# Fitting a Minibinder to a DUF1491 Protein

The binder covers a helix near the start of the target, the loop leading into it and a couple of more distant loop residues. The target is a DUF1491 family protein from Pseudomonadota, possibly just one domain of it.

Target sequence: MSVLKTKFWVDALIRRAELGLASVYVIRRGDEDAGSVLVKVVVDRSLAQLYVPARDDQGERVWSRRAETDEASLDAWCHKRADQDPDLWVIEIEDRHGRHFLTEPVELPGPG

Starting binder, 92 residues: SVKEFLEFLKSAFEDKDYENLYQLLAIVEIQVYKASEEEAEELIKLFLEYVEELLKNGYLDEAAQAGEANMSIMEEYGKGDELKEILNKYLN

Predicted starting complex, target first:
């Protein structure tokens, strides 16, 4: 699996979300060539989910969903990461069905 | 740039990198709006060819999504019926 220019990957995500009738915003623009991307899905005022790039046990790319579900906590986490990584993108999807539109596997937070 | 996009698109096809091919095909319409006339004609031509490549290799949902994403621009270039025919050949 080759690595796309991050800008093209982000544009593809936005296009998919828009076709699904979700609203999408670039909260933070990162490095267009190789920036990492965080994807936050806002369902409503009480529920949000944050997807963070990760690797599985086999070293394959996956998305790790954060356990926190309140937007303020997720935003604080994003800001802390952005302070550490100037190349970081943050994309916000607003969708009442909670769809993330990601194409790679998602690992859910474990119990506890 | 559109030139850079075309390079990634062709490379994904040549390398049979169908995940990246699908990602790039989703945004062909965006690239057409930025393109010169010559680049736009190439994008339209490659889109039709590469959507069929996805279909031939079993990526049916991905090709249908790429078709939906780009139907408006294909119709603008007089290729809407051709795109529908390609999709119907594999999705029915």
């Amino acid at each position: 699996m080759s690595v796309l220019k991050t800008k093209f990957w982000v544009d593809a995500l936005i296009r998919r979300a828009e076709l699904g009738l979700a609203s999408v915003y670039v909260i933070r623009r990162g490095d267009e060539d190789a920036g990492s991307v965080l994807v936050k899905v806002v369902v409503d005022r009480s529920l949000a989910q944050l997807y963070v790039p990760a690797r599985d046990d086999q070293g394959e790319r996956v998305w790790s969903r954060r356990a926190e579900t309140d937007e303020a906590s997720l935003d604080a986490w994003c800001h802390k990461r952005a302070d550490q990584d100037p190349d970081l993108w943050v994309i916000e999807i607003e969708d009442r069905h909670g769809r993330h539109f990601l194409t790679e596997p998602v690992e859910l937070p474990g119990p506890g | 740039s559109v030139k850079e996009f075309l390079e990634f698109l062709k490379s994904a096809f040549e390398d049979k990198d169908y995940e990246n091919l699908y990602q790039l095909l989703a945004i062909v319409e965006i690239q057409v709006y930025k393109a010169s006339e010559e680049e736009a004609e190439e994008l339209i031509k490659l889109f039709l060819e590469y959507v069929e490549e996805l279909l031939k290799n079993g990526y049916l949902d991905e090709a249908a999504q790429a078709g939906e994403a780009n139907m408006s621009i294909m119709e603008e270039y007089g290729k809407g019926d051709e795109l529908k025919e390609i999709l119907n050949k594999y999705l029915n």

Every structure and binding outcome here comes from computer prediction, not lab measurement. Each round mutates the working design, meaning the best binder so far, and is compared with it.

## The target helix and its leading loop

Problem 1: Binder I27, on helix 2, packs against target F8, D11 and A12. Is I27Q a predicted gain, loss or neutral change?

Solution: A large predicted loss, with no reliable bound pose. Glutamine probably brings a polar amide into a spot that favors hydrocarbon.

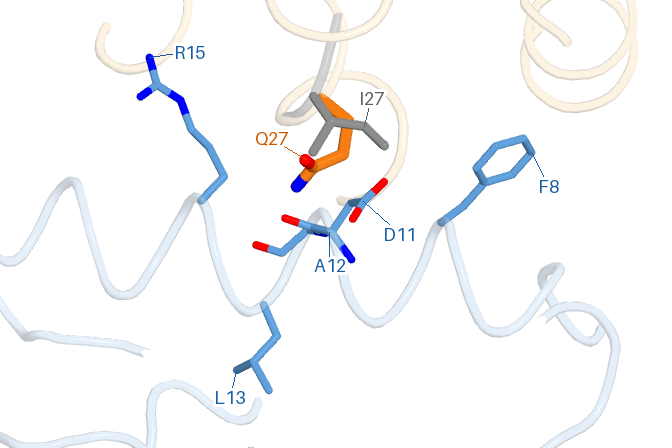
I27Q overlaid on the earlier pose near target F8, D11 and A12, with the old side chain gray, the new one orange and target residues blue. In every panel, a dashed line is a polar contact in that particular model; the description keeps to bonds found in a majority of the models.

Problem 2: On binder helix 1, E4 forms a salt bridge with target K5, and F5 packs against target F8. Is E4L with F5P likely to strengthen binding?

Solution: No, it probably weakens it greatly. The model cannot place the binder confidently. Proline may disturb the helix, but either mutation could be responsible.

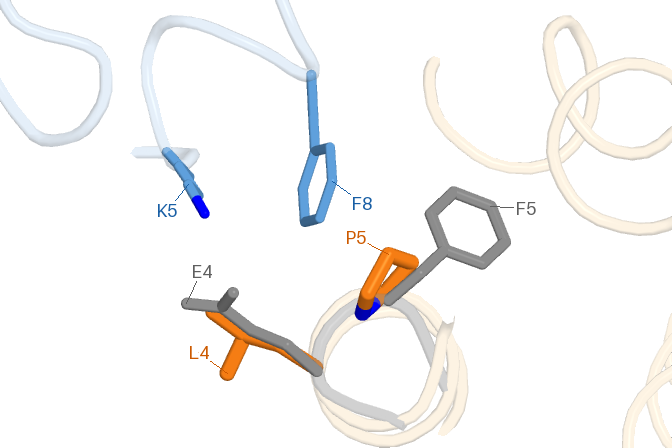
E4L and F5P overlaid on the earlier pose, beside target K5 and F8.

Problem 3: Binder E4 pairs with target K5 but also lies near the like-charged target D33. Does E4R enhance predicted binding?

Solution: No, it is sharply diminished, and no dependable pose emerges. Repulsion between arginine and target K5 is a plausible cause.

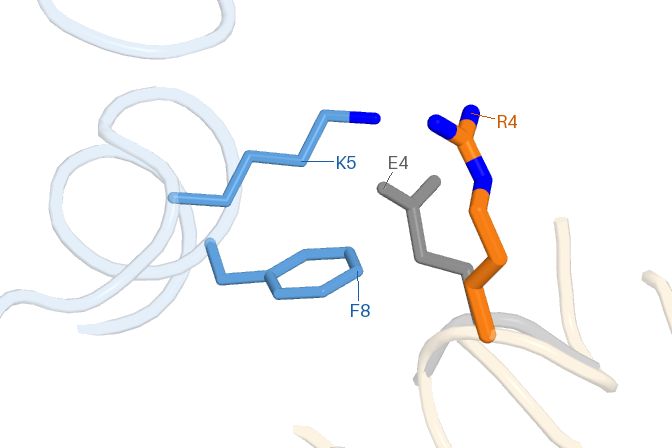
E4R overlaid on the earlier pose, beside target K5 and F8.

Problem 4: On helix 2, binder E19 hydrogen-bonds to target T103. Binder Q23 bonds to target R16 and T103 and touches L4 and A12. Could E19M with Q23N give a tighter hold?

Solution: Yes, the modelled hold is tighter, and both join the working design. Binder M19 and Y22 now pack against target T103, while N23 keeps target A12 and the R16 bond. Packing may suit T103 better than hydrogen bonding, though neither mutation is tested alone.

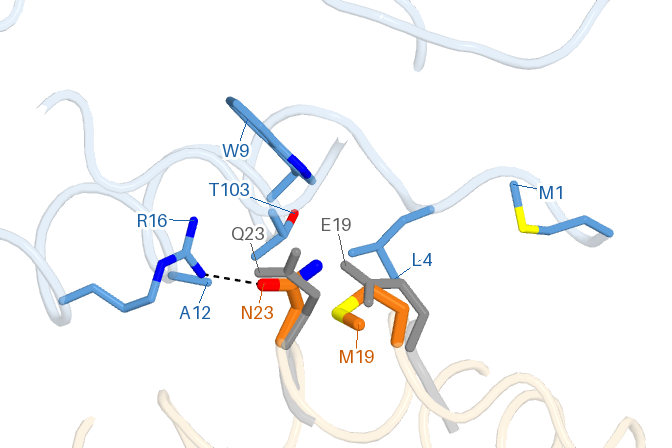
E19M and Q23N with target A12, R16 and T103.

Problem 5: Binder S1 grazes target F8, and E4 pairs with target K5. Is S1Q with E4D a predicted gain, loss or neutral change?

Solution: Neutral in the model. Q1 remains peripheral and the shorter D4 loses the salt bridge, suggesting that this pairing contributes little.

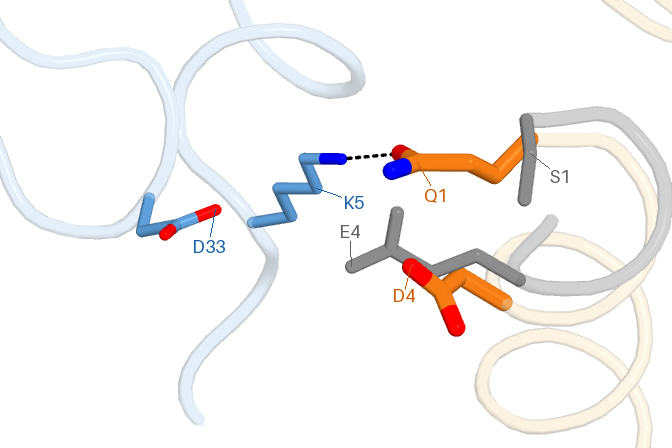
S1Q and E4D with target K5 and D33.

## Along the target helix

Problem 6: Binder A26 only brushes target R15, while A69, on helix 4, packs against that arginine and bonds to it through the backbone. Is A26I with A69I likely to strengthen binding?

Solution: Yes, likely, and both are carried forward. I26 packs against target A12 and R15, and I69 adds target L19. Binder I30 and Q65 gain contacts with target R15 and R16 respectively, while Y22 leaves target T103. Fuller nonpolar coverage of the helix may explain the gain.

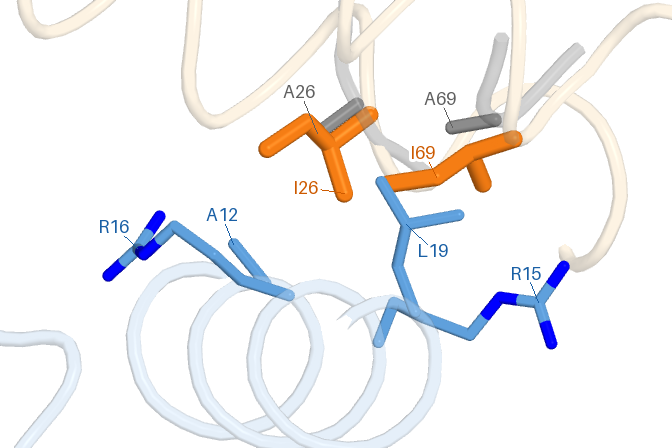
A26I and A69I with target A12, R15, R16 and L19.

Problem 7: Binder N20 rests on target L4, and I27 on target F8, D11 and A12. Does N20S with I27K enhance predicted binding?

Solution: No, it falls steeply, leaving no trustworthy pose. A lysine charge in this nonpolar pocket is the likelier culprit, although N20S may contribute.

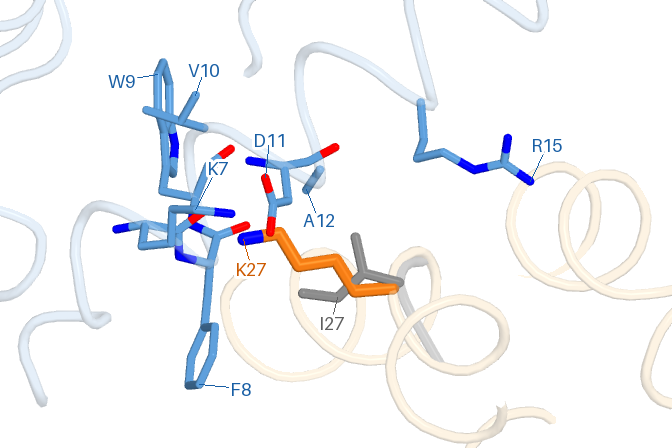
I27K overlaid on the earlier pose, near target F8, D11 and A12.

Problem 8: Binder I27 sits against target F8, D11 and A12, and E29 forms a salt bridge with target R15. Could I27F with E29D give a tighter hold?

Solution: No, a much looser hold is predicted, and the pose is uncertain. Phenylalanine is nonpolar but may be too bulky here; the pair leaves that unproven.

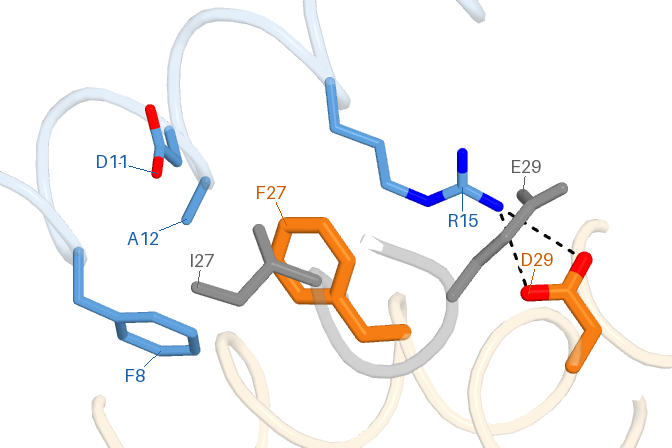
I27F and E29D with target F8, D11, A12 and R15.

## The edge beside target K5

Problem 9: Binder E4 still pairs with target K5, near target D33. Is E4L alone a predicted gain, loss or neutral change?

Solution: Neutral, by prediction. Leucine packs against target K5 without a salt bridge. This points toward F5P as the trouble in round 2, although the working design has since changed.

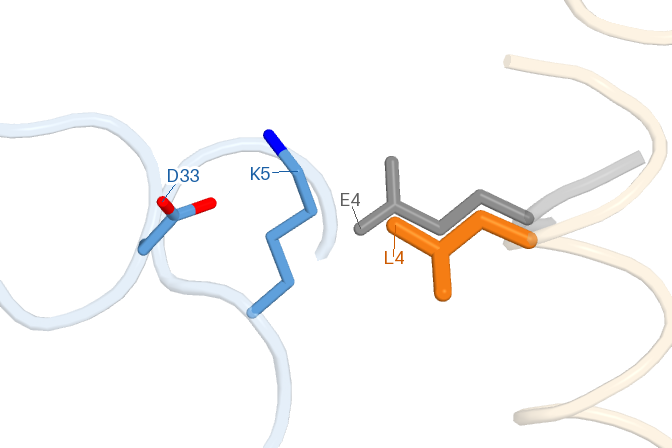
E4L with target K5 and D33.

Problem 10: Is E4P, replacing the same partner of target K5, likely to strengthen binding?

Solution: No, it is probably neutral. Proline makes no consistent target contact, so that contact seems dispensable. Proline is also often tolerated near the start of a helix.

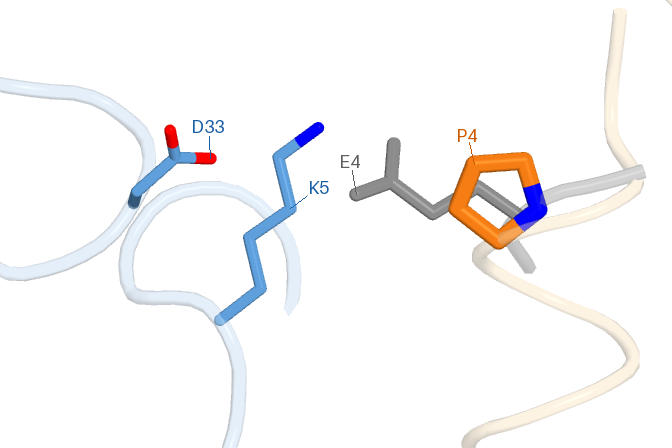
E4P with target K5 and D33.

## Helix 2 across target F8, D11 and R15

Problem 11: Binder I27 contacts target F8, D11 and A12, while E29 pairs with target R15. Does I27H with E29A enhance predicted binding?

Solution: No, it is greatly diminished, with no convincing pose. Every replacement tried for I27 has fared badly, which suggests a need for compact, aliphatic packing, though the removed salt bridge could also matter.

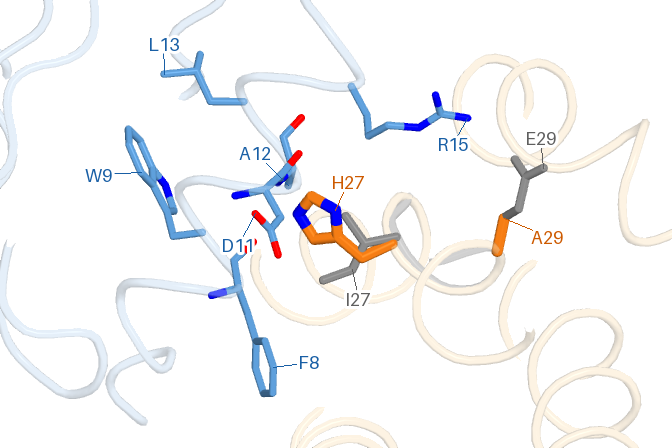
I27H and E29A overlaid on the earlier pose, near target F8, D11, A12 and R15.

Problem 12: Binder I30 lies against target D11 and R15. Could I30M give a tighter hold?

Solution: No, the predicted hold stays similar. Methionine touches the same two residues, so shape seems less critical here.

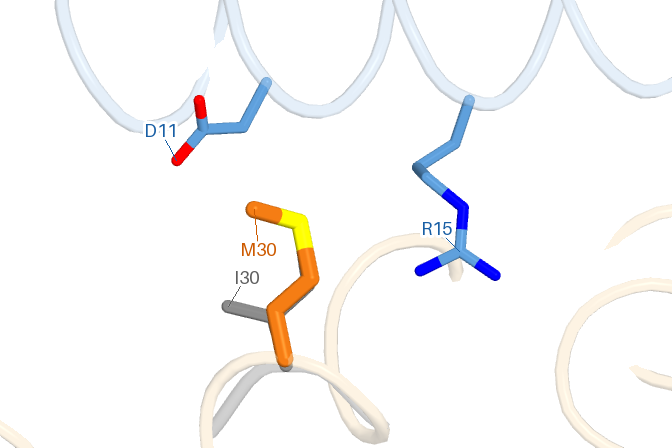
I30M with target D11 and R15.

Problem 13: Binder E29 pairs with target R15, and I30 touches target D11 and R15. Is E29D with I30N a predicted gain, loss or neutral change?

Solution: The model calls it neutral. D29 keeps the salt bridge, and N30 trades packing for a hydrogen bond to target R15. That tolerance casts further suspicion on I27F in round 8.

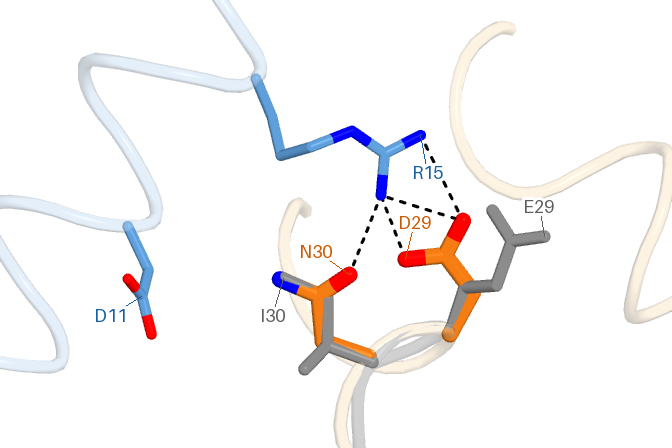
E29D and I30N with target D11 and R15.

Problem 14: Binder L24 nestles against target L4 and F8. Is L24K likely to strengthen binding?

Solution: No, it probably weakens it severely, and the model finds no settled pose. Burying a charge against two hydrophobic side chains is presumably costly.

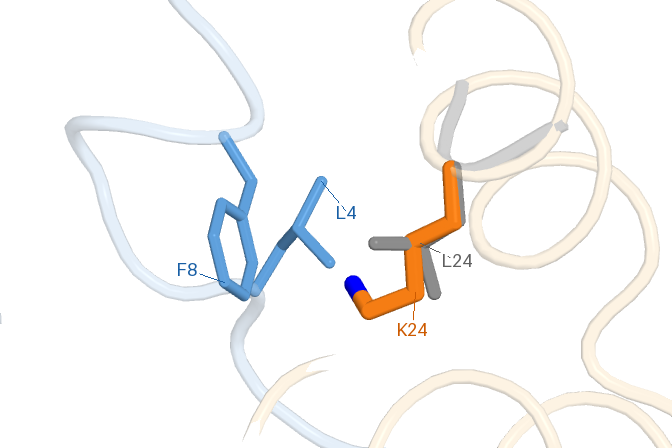
L24K overlaid on the earlier pose, beside target L4 and F8.

## Helix 4 and the flanking contacts

Problem 15: Binder I69 packs against target R15 and L19, with a backbone hydrogen bond to R15. Does reverting it with I69A enhance predicted binding?

Solution: Yes, it is enhanced, and alanine returns to the working design. A69 keeps those contacts, while binder I26, E29 and I30 lose theirs with target R15. The contacts don't explain the gain. This design differs from round 4's only by A26I, so that mutation earns credit on its own.

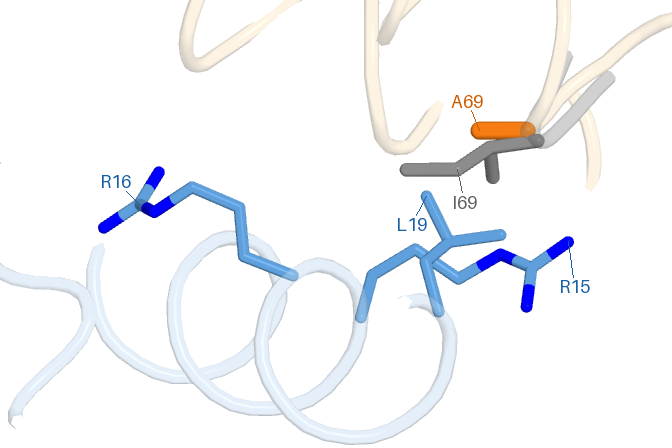
I69A with target R15, R16 and L19.

Problem 16: Binder F8 packs against target L4, K5 and F8, and binder A69 against target R15 and L19. Could F8R with A69F give a tighter hold?

Solution: No, the expected hold is far looser, without a credible pose. Arginine may repel target K5, phenylalanine may crowd position 69, or both.

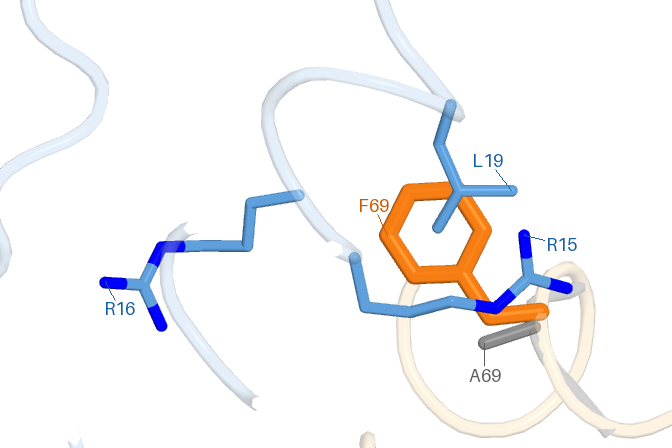
A69F overlaid on the earlier pose, near target R15, R16 and L19.

Problem 17: Binder F8 covers target L4, K5 and F8, while N23 touches target A12 and bonds to R16. Is F8E with N23L a predicted gain, loss or neutral change?

Solution: Neutral in the prediction. E8 retains target K5 and F8, and L23 packs against target L4, A12 and R16. Binder E4 switches its salt bridge to target K7, and I26 regains target R15. Leucine may compensate for the lost coverage of target L4.

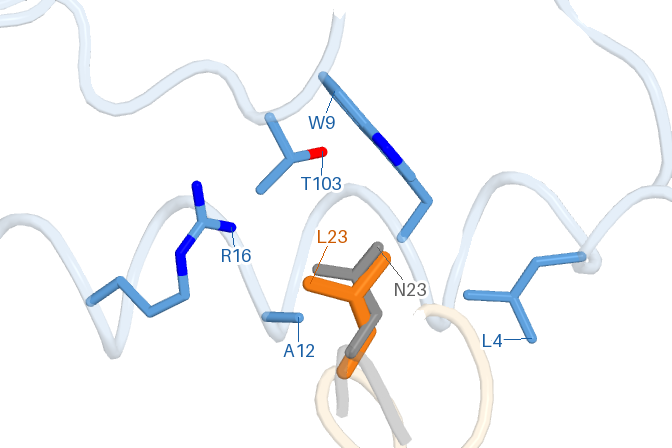
N23L with target L4, A12 and R16.

Problem 18: Binder F8 meets target L4, K5 and F8, and binder E68 rests on target L19. Is F8L with E68Y likely to strengthen binding?

Solution: No, it probably weakens it. Binder L8 reaches only target F8, and Y68 makes no lasting contact. Either loss of packing could account for the drop.

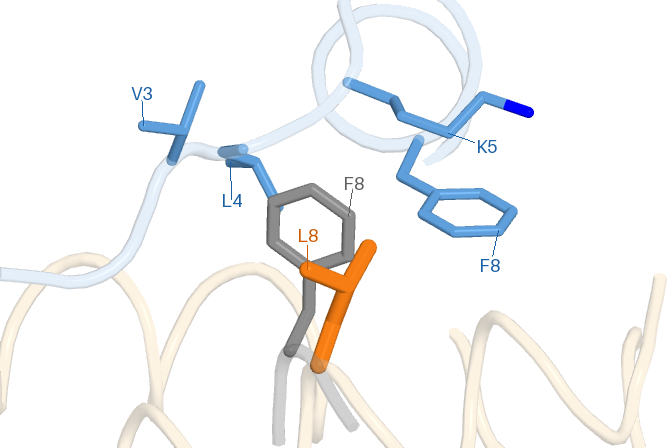
F8L with target L4, K5 and F8.

Problem 19: Binder I26 spans target A12, R16 and L19, while Q65 skims the latter two. Does I26E with Q65W enhance predicted binding?

Solution: No, it is diminished. E26 forms a salt bridge with target R16 but gives up A12 and L19, and W65 packs against target R16, L19 and G20. Lost nonpolar packing at 26 may outweigh these additions, or tryptophan may fit poorly.

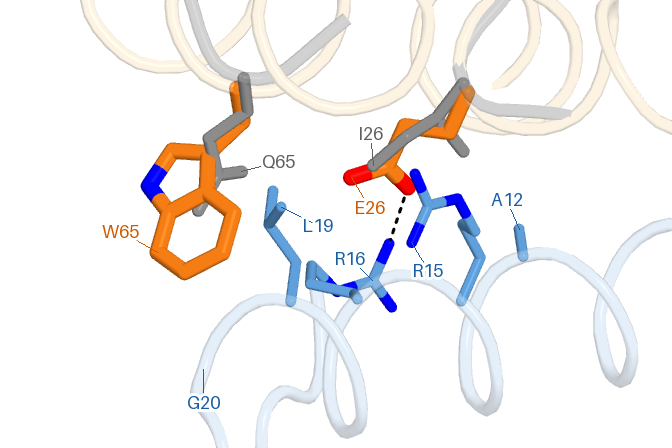
I26E and Q65W with target A12, R16, L19 and G20.

## What this surface wants

The best design, from round 15, carries E19M, Q23N and A26I. It has a confidently modelled interface and far better predicted binding than the start.

Final binder: SVKEFLEFLKSAFEDKDYMNLYNLLIIVEIQVYKASEEEAEELIKLFLEYVEELLKNGYLDEAAQAGEANMSIMEEYGKGDELKEILNKYLN

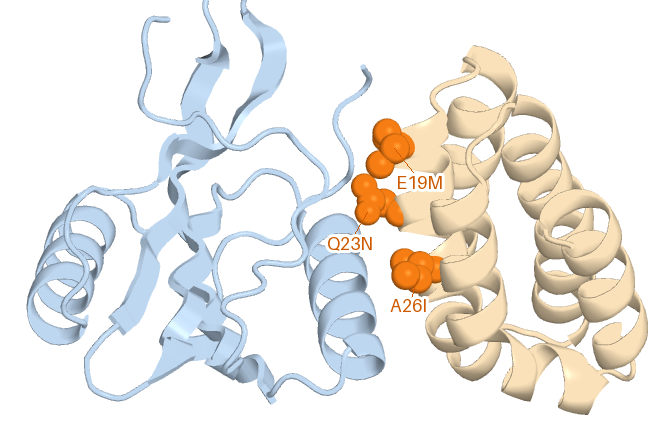
The final complex, with the target pale blue, the binder pale orange and side chains that differ from the start as orange spheres.

The predictions favor a nonpolar core on binder helix 2: L24 against target L4 and F8, I27 against target F8, D11 and A12, and I26 across target A12, R16 and L19. Around it, they favor M19 and N23 together, facing target T103 and R16, and a small alanine at binder position 69. Binder F5 and F8 cover the target's F8 region, though their individual contributions remain untested.

Binder positions 4, 29 and 30 look more forgiving, and salt bridges there seem optional. The predictions argue against charge at 24, polar or aromatic replacements at 27, bulk at 69 and arginine at 4, and more tentatively against proline at 5.